# Side-chain changes in a minibinder against a phage polynucleotide kinase

The target was polynucleotide kinase from an unclassified Caudoviricetes virus, possibly a single domain of it.

Target sequence: MIIFDLDGTLRNTSGSEHLVPDDITIAVNWIDWQHYVNEHGTVIRNIAELYSSIDSTVYILTSSSFGTTDWLNRNGILEPDYLIERDLDDNRSPFEYKKAFIDDNYHQIELWVDDSTEVCDYAESLDIPVVRVSV

Starting binder: RRRRRRSEEELDEAREEMAEELREAMENGEEVSIPLPPYYEDDDEPDDDDEVDVILRISFKGLDDNKKTLLNILLSIFLPFLFRRLRRRRR

Computed backbone of the complex, before any changes:
Amino acid sequence: MIIFDLDGTLRNTSGSEHLVPDDITIAVNWIDWQHYVNEHGTVIRNIAELYSSIDSTVYILTSSSFGTTDWLNRNGILEPDYLIERDLDDNRSPFEYKKAFIDDNYHQIELWVDDSTEVCDYAESLDIPVVRVSV
Amino acid sequence: RRRRRRSEEELDEAREEMAEELREAMENGEEVSIPLPPYYEDDDEPDDDDEVDVILRISFKGLDDNKKTLLNILLSIFLPFLFRRLRRRRR
Repeated sequence: MIIFDLDGTLRNTSGSEHLVPDDITIAVNWIDWQHYVNEHGTVIRNIAELYSSIDSTVYILTSSSFGTTDWLNRNGILEPDYLIERDLDDNRSPFEYKKAFIDDNYHQIELWVDDSTEVCDYAESLDIPVVRVSV
Repeated sequence: RRRRRRSEEELDEAREEMAEELREAMENGEEVSIPLPPYYEDDDEPDDDDEVDVILRISFKGLDDNKKTLLNILLSIFLPFLFRRLRRRRR
């Protein structure tokens, strides 16, 4: 399986910084941020081209809880084979949320594409090939 | 002077250089940083002040030979296409 992060990887979230909650572990605190990036987030086209060229099983794994399919469709981006959004009652930090997915699936993950240093460092510690995105 | 469009030779050289850097990083178990060219649809080049650059950091450190080869093959298929799309057209 090949894993793409959304925000900071496929989607540019510039201008959202004032909506990041004080307590990043509480999923419902991110709702205003998620509305903002669903409305204003732009495509990182170079990454979208990489994403669309993969003919293996592709996942989008996002800490965002809603609106991803609509955003992909509005921006002409092919839906993944699997989309995983974080439930609004999942009160883990964005890192802890992704760490749990890595722990459960690392033997099957062929590539991890992400802008998060913490997530990429953890994936590498389990011998997962990573592509780190910097914008 | 405005930003110039790269020639096909310049793009071919950039693709070859990228492929060599990936191969060397794979062989040495090292990291490589690859700046991606700006993406433009049918539009002219953007203002220089508004350009957003994307950098990929790719590490082969700690990967076994099968994973190194898989990562190199995946990237060698995808990244050259991005260099062909650089500055396709103007408005």

All structures and binding outcomes were computed, not measured.

## Trial 1: S33V

Ser33, in the binder's first strand, had no lasting target contact. After S33V, the binder was predicted to hold the target about as tightly as before, and the starting sequence remained the working design. Valine made no lasting contact either.

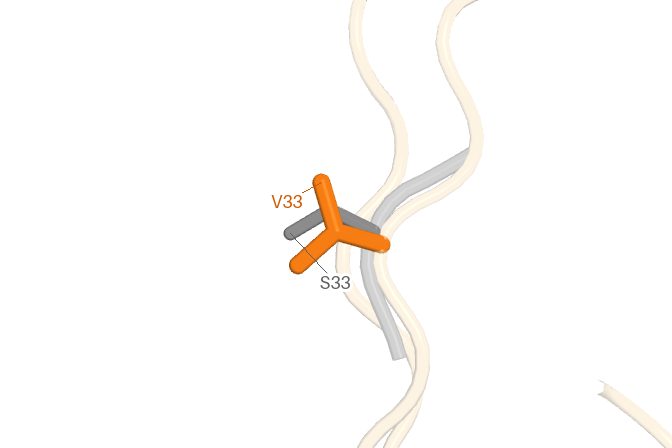
S33V, with no target residue nearby; close-ups show old side chains in gray, new ones in orange and target residues in blue. These views use one predicted model apiece and draw its polar contacts as dashes; the description keeps to bonds found in a majority of the models.

## Trial 2: L70I

Leu70, in the binder's second helix, rested against target Glu110. With L70I, predicted binding was essentially unchanged, and leucine was retained. Isoleucine lost the contact, suggesting that a hydrocarbon beside this acidic residue contributed little.

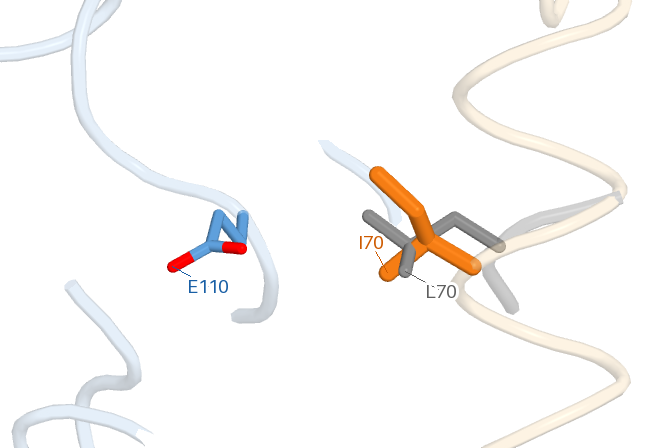
L70I beside target Glu110.

## Trial 3: E41Q

Binder loop residue Glu41 had no steady contact with the target. E41Q left predicted affinity about the same and was not adopted. The neutral amide also found no partner.

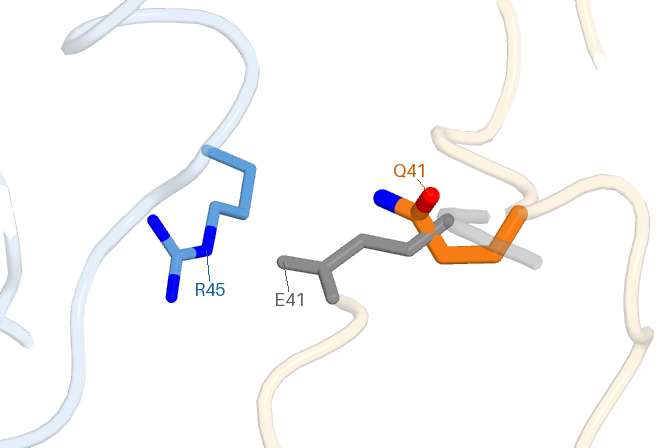
E41Q near target Arg45.

## Trial 4: E41K

This change reversed the charge of the same unengaged glutamate. After E41K, the modelled binder held on about as tightly as the working design, which stayed unchanged. Lysine formed no lasting contact, and charge here appeared to matter little.

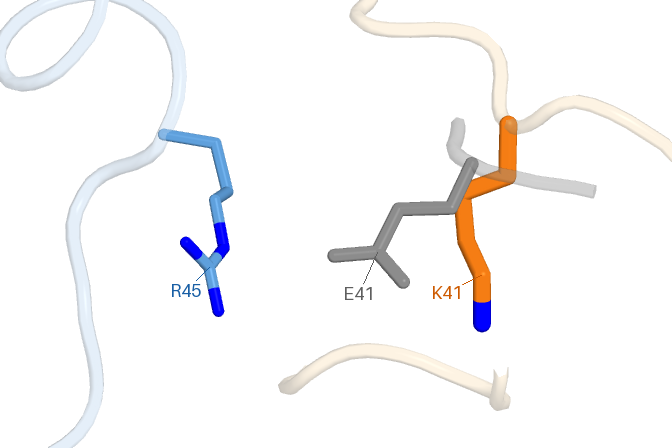
E41K near target Arg45.

## Trial 5: E41F, E45D, L70R and F81Y

Of these binder residues, only Leu70 steadily touched the target, at Glu110; Glu41 and Glu45 lay in a loop and Phe81 in the second helix. The variant was predicted to bind more tightly and became the working design.

Arg70 formed a salt bridge with target Glu110, and Phe41 grazed target Arg45, while Asp45 and Tyr81 made no steady contact. Charge pairing was a plausible contributor, but no change was tested alone.

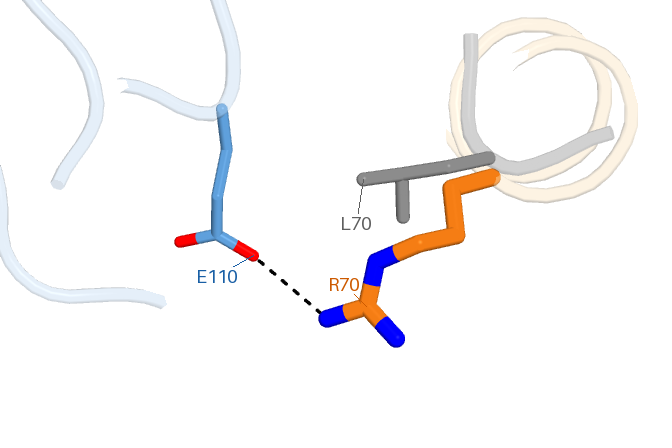
L70R beside target Glu110.

## Trial 6: L56F

Leu56, in the binder's second strand, lay against target Val131 and Val133. L56F decreased predicted affinity and was discarded. The ring kept Val131 and reached target Ile47 and Leu50, but lost Val133. Binder Val54, Phe78 and Leu82 each lost a contact too, suggesting that the added bulk disturbed neighboring packing.

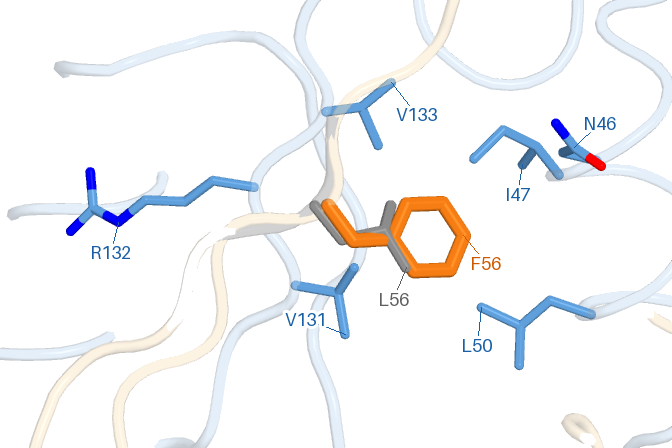
L56F among target Ile47, Leu50, Val131 and Val133.

## Trial 7: L36F, R57M, L63M and L74S

Binder Leu36, Leu63 and Leu74 touched target Asn46, Pro129 and Leu111, respectively. Binder Arg57 lay against the like-charged target Arg132, and their backbones were hydrogen-bonded. After these changes, predicted binding was far weaker, and the set was rejected.

No reliable bound arrangement emerged. Losing the hydrophobic side chain at position 74 may have hurt, but the effects could not be separated.

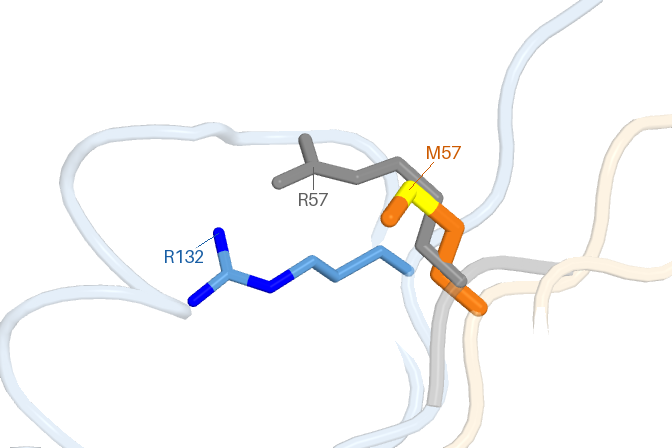
R57M beside target Arg132.

## Trial 8: Y39V

Tyr39, in a binder loop, leaned on target Arg45. With Y39V, the binder was predicted to bind more tightly, and the change was carried forward. Valine kept Arg45 and added target Asn46 and Glu49, while binder Val54 also reached Asn46. The smaller side chain probably let the loop settle against this target helix.

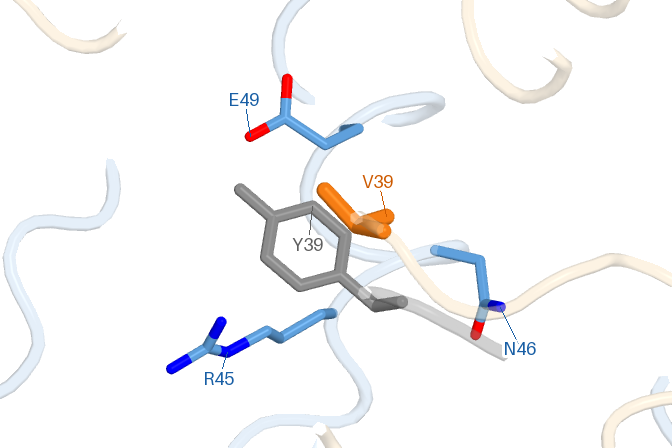
Y39V beside target Arg45, Asn46 and Glu49.

## Trial 9: L82S

Leu82, in the binder's second helix, sat against target Glu49. L82S increased predicted affinity and joined the working design. Serine hydrogen-bonded to target Asn46, and a small hydroxyl group plausibly suited this polar patch better than leucine.

Contacts also shifted elsewhere. Binder Leu74 gained target Ile54 and binder Phe78 gained target Glu49, while binder Val39, Leu56 and Ile58 each lost a contact.

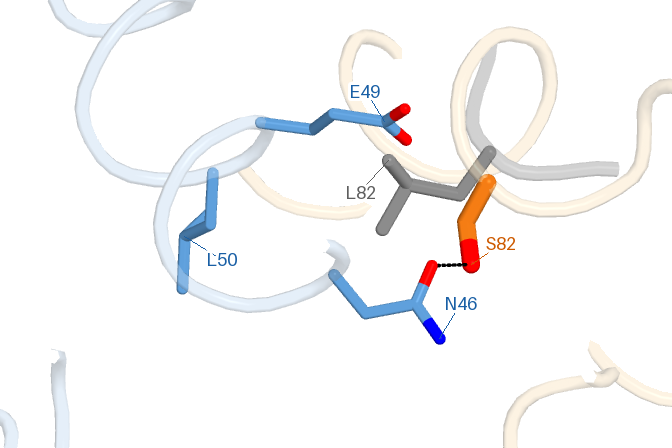
L82S beside target Asn46, Glu49 and Leu50.

## Trial 10: E21R

Glu21, in the binder's first helix, did not engage the target. After E21R, the predicted hold on the target was about the same, so glutamate stayed. Arginine likewise remained outside the interface.

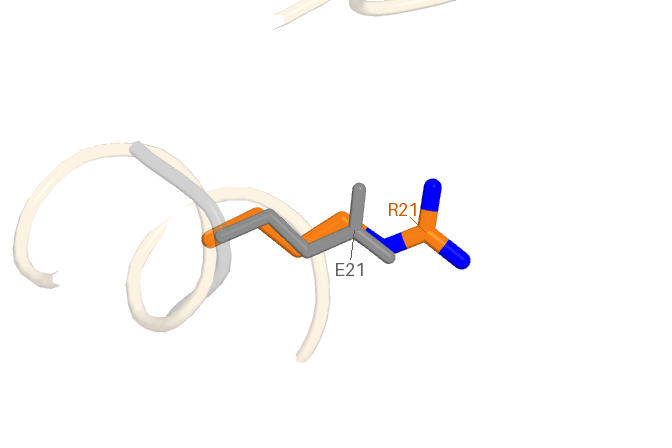
E21R, with no target residue nearby.

## Trial 11: I55T

Ile55, in the binder's second strand, formed a backbone hydrogen bond with the backbone of target Ser134. With I55T, the binder was expected to bind more loosely, and isoleucine was retained. Threonine preserved that bond, so the contacts did not explain the decline.

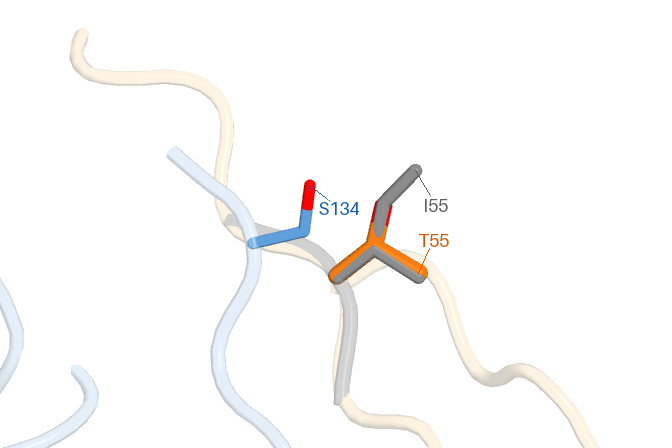
I55T beside target Ser134.

## Trial 12: V52L

Binder loop residue Val52 touched Val135, at the end of the target chain. V52L lowered predicted affinity and was dropped. Leucine kept Val135 and added target Ile44, but binder Val54 lost target Ile47, and binder Leu56 and Phe78 shifted their contacts. The longer side chain may have displaced its neighbors.

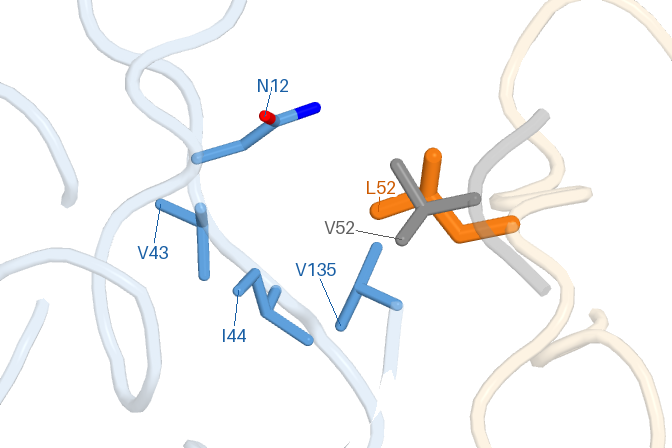
V52L near target Ile44 and Val135.

## Trial 13: R5I

Arg5, in the binder's arginine-rich N-terminal tail, had no lasting target contact. After R5I, the modelled binder held on far more loosely, and the change was rejected.

Isoleucine made no contact either. Binder Val39, Lys67 and Leu74 lost packing against target Arg45, Pro129 and Ile54, respectively, while binder Leu71 gained Pro129. Why a remote change had so large an effect was unclear.

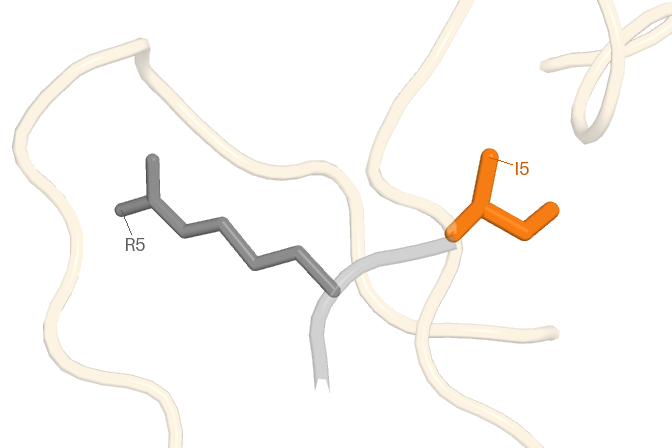
R5I, with the old binder laid onto the new pose and no target residue nearby.

## Trial 14: D53N, K67Q, L71H and R87S

Binder Lys67 lay on target Pro129 and hydrogen-bonded to the backbone of target Asp127, while binder Arg87 formed a salt bridge with target Glu49. Binder Asp53 brushed target Ser134 and Val135, and binder Leu71 brushed target Leu111, Pro129 and Val131. The variant was predicted to bind far more loosely and was discarded.

It could not be placed on the target with confidence. Removing both positive charges and putting histidine by a hydrophobic patch were possible causes, none tested alone.

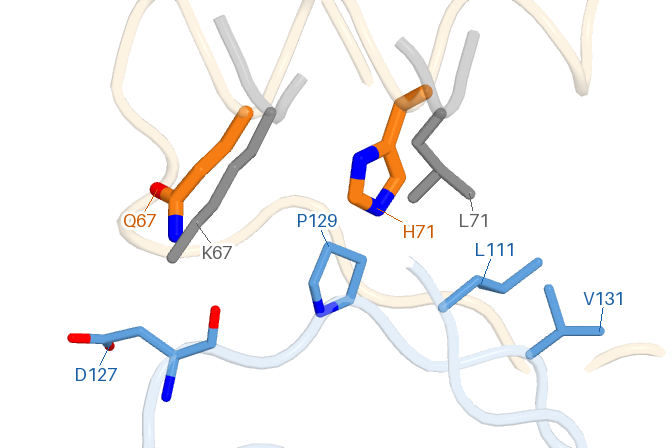
K67Q and L71H near target Leu111, Asp127, Pro129 and Val131, with the variant laid onto the earlier design's pose.

## Trial 15: F41Q, G62H, L74E and Y81F

Binder Phe41 rested on target Arg45, and binder Leu74 on target Ile54 and Leu111. Binder Gly62 and Tyr81 only grazed target Asp127 and Glu49, respectively. Together, the changes sharply decreased predicted affinity and were not kept.

The model gave no dependable complex. A carboxylate at the hydrophobic site of Leu74 was a likely liability, although the other changes may have contributed.

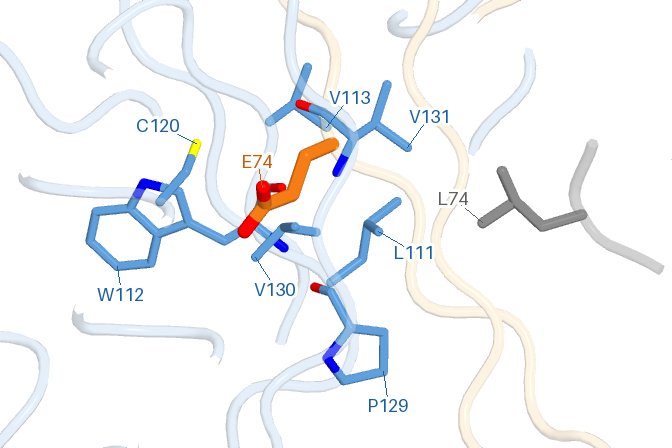
L74E near target Leu111, Pro129 and Val131, with the variant laid onto the earlier design's pose.

## Trial 16: V39I, D53P, I73E and R87A

Binder Val39 touched target Arg45, and binder Arg87 paired with target Glu49. Binder Asp53 lightly touched target Ser134 and Val135, and binder Ile73 had no steady partner. After these changes, the predicted hold was looser, so the working design stood.

Ile39 moved to target Asn46 and Glu49, Pro53 kept the light contacts, and Glu73 made none. Ala87 lost the salt bridge, and binder Ser82 lost its hydrogen bond. These losses may have outweighed a new salt bridge between binder Arg70 and target Asp55.

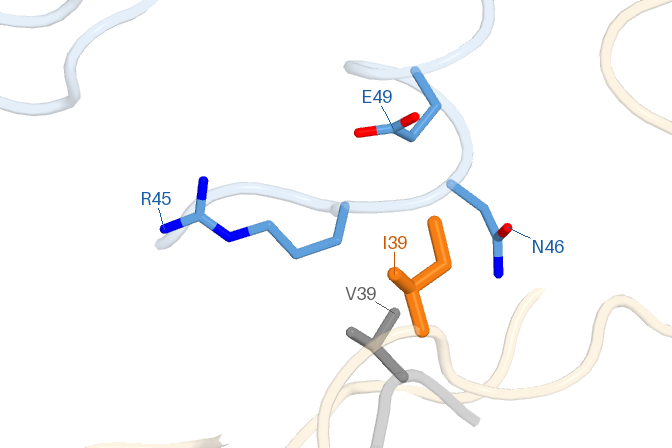
V39I beside target Arg45, Asn46 and Glu49.

## Trial 17: V39T, V54K, I58V and S59Y

Binder Val39 contacted target Arg45, and binder Val54 sat against target Ile47 and Val135. In the binder's second strand, Ile58 skimmed target Val130 and Val131, and Ser59 skimmed target Glu124 and Val130. The variant was predicted to bind much more loosely and was rejected.

Its placement on the target was uncertain. Lysine probably fitted the hydrophobic site of Val54 poorly, but its effect was not isolated.

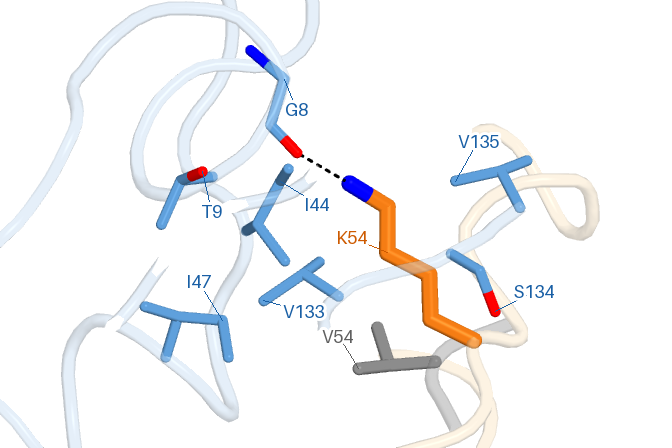
V54K near target Ile44, Ile47, Val133 and Val135.

## Trial 18: V54W

This change enlarged binder loop residue Val54, which touched target Ile47 and Val135. V54W greatly decreased predicted affinity, and valine was retained.

Tryptophan reached target Asn12, Ile44, Val133, Ser134 and Val135 but lost Ile47, and the backbone of binder Pro37 lost its hydrogen bond to target Asn46. Despite its wider reach, the ring was probably too large for the site.

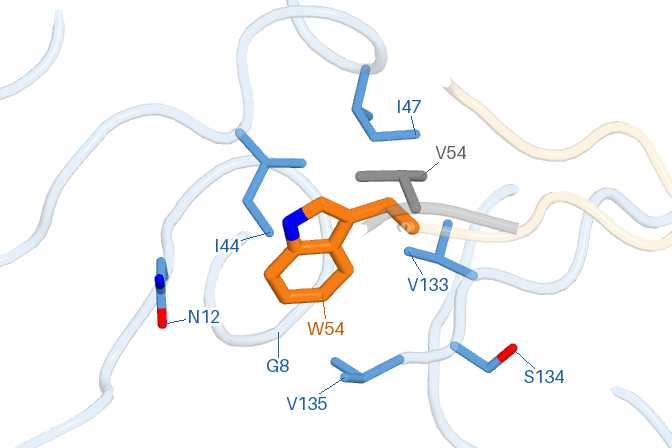
V54W among target Asn12, Ile44, Ile47, Val133, Ser134 and Val135.

## Trial 19: P35H

Pro35, in the binder's first strand, had no steady target contact. After P35H, the binder was predicted to hold on more loosely, and proline stayed.

Histidine also made no lasting contact. Binder Phe78 traded target Glu49 for Ser53, and binder Leu56 regained target Val133. Proline may have helped shape the adjoining loop, but the contacts gave no clear explanation.

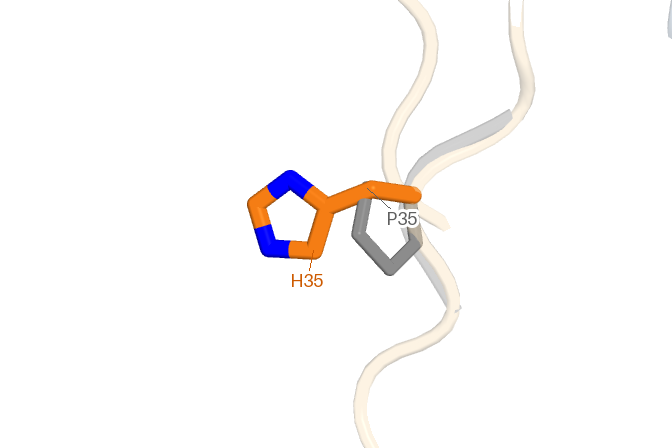
P35H, with no target residue nearby.

## The final design

The best design was the one reached in trial 9, carrying Y39V, E41F, E45D, L70R, F81Y and L82S. It had a confidently modelled interface and was predicted to bind far more tightly than the starting binder.

Final binder: RRRRRRSEEELDEAREEMAEELREAMENGEEVSIPLPPVYFDDDDPDDDDEVDVILRISFKGLDDNKKTRLNILLSIFLPYSFRRLRRRRR

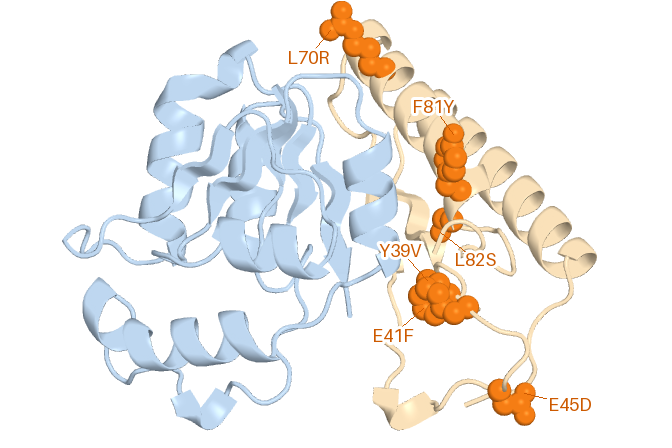
The final complex, with the target in pale blue, the binder in pale orange and side chains that differ from the start as orange spheres.

## What the target wants from a binder

The predictions favored a binder strand paired with the target's C-terminal strand, through backbone bonds from Ile55 and Arg57 to target Ser134 and Arg132. Nearby, they favored modest aliphatic side chains: binder Val52 and Val54 at target Val135 and Ile47, and binder Leu56 at target Val131. Binder Leu63, Leu74 and Phe78 added hydrophobic packing on target Pro129, Ile54, Leu111 and Leu50.

At the polar helix face of target Arg45, Asn46 and Glu49, the predictions favored a compact valine at binder position 39 and a hydrogen-bonding serine at 82, alongside binder Leu36, Pro37 and Phe41. Binder Lys67 and Arg87 supplied positive groups for the backbone of target Asp127 and the side chain of target Glu49, though neither was tested alone. The salt bridge from binder Arg70 to target Glu110 did not persist in the final model.

The predictions disfavored larger side chains at binder positions 52, 54 and 56, even when these reached more of the target. Polar or charged replacements for Val54 and Leu74 also fared poorly, though only in combination with other changes. Arg5, Pro35 and Ile55 were best left in place, for reasons the contacts did not reveal.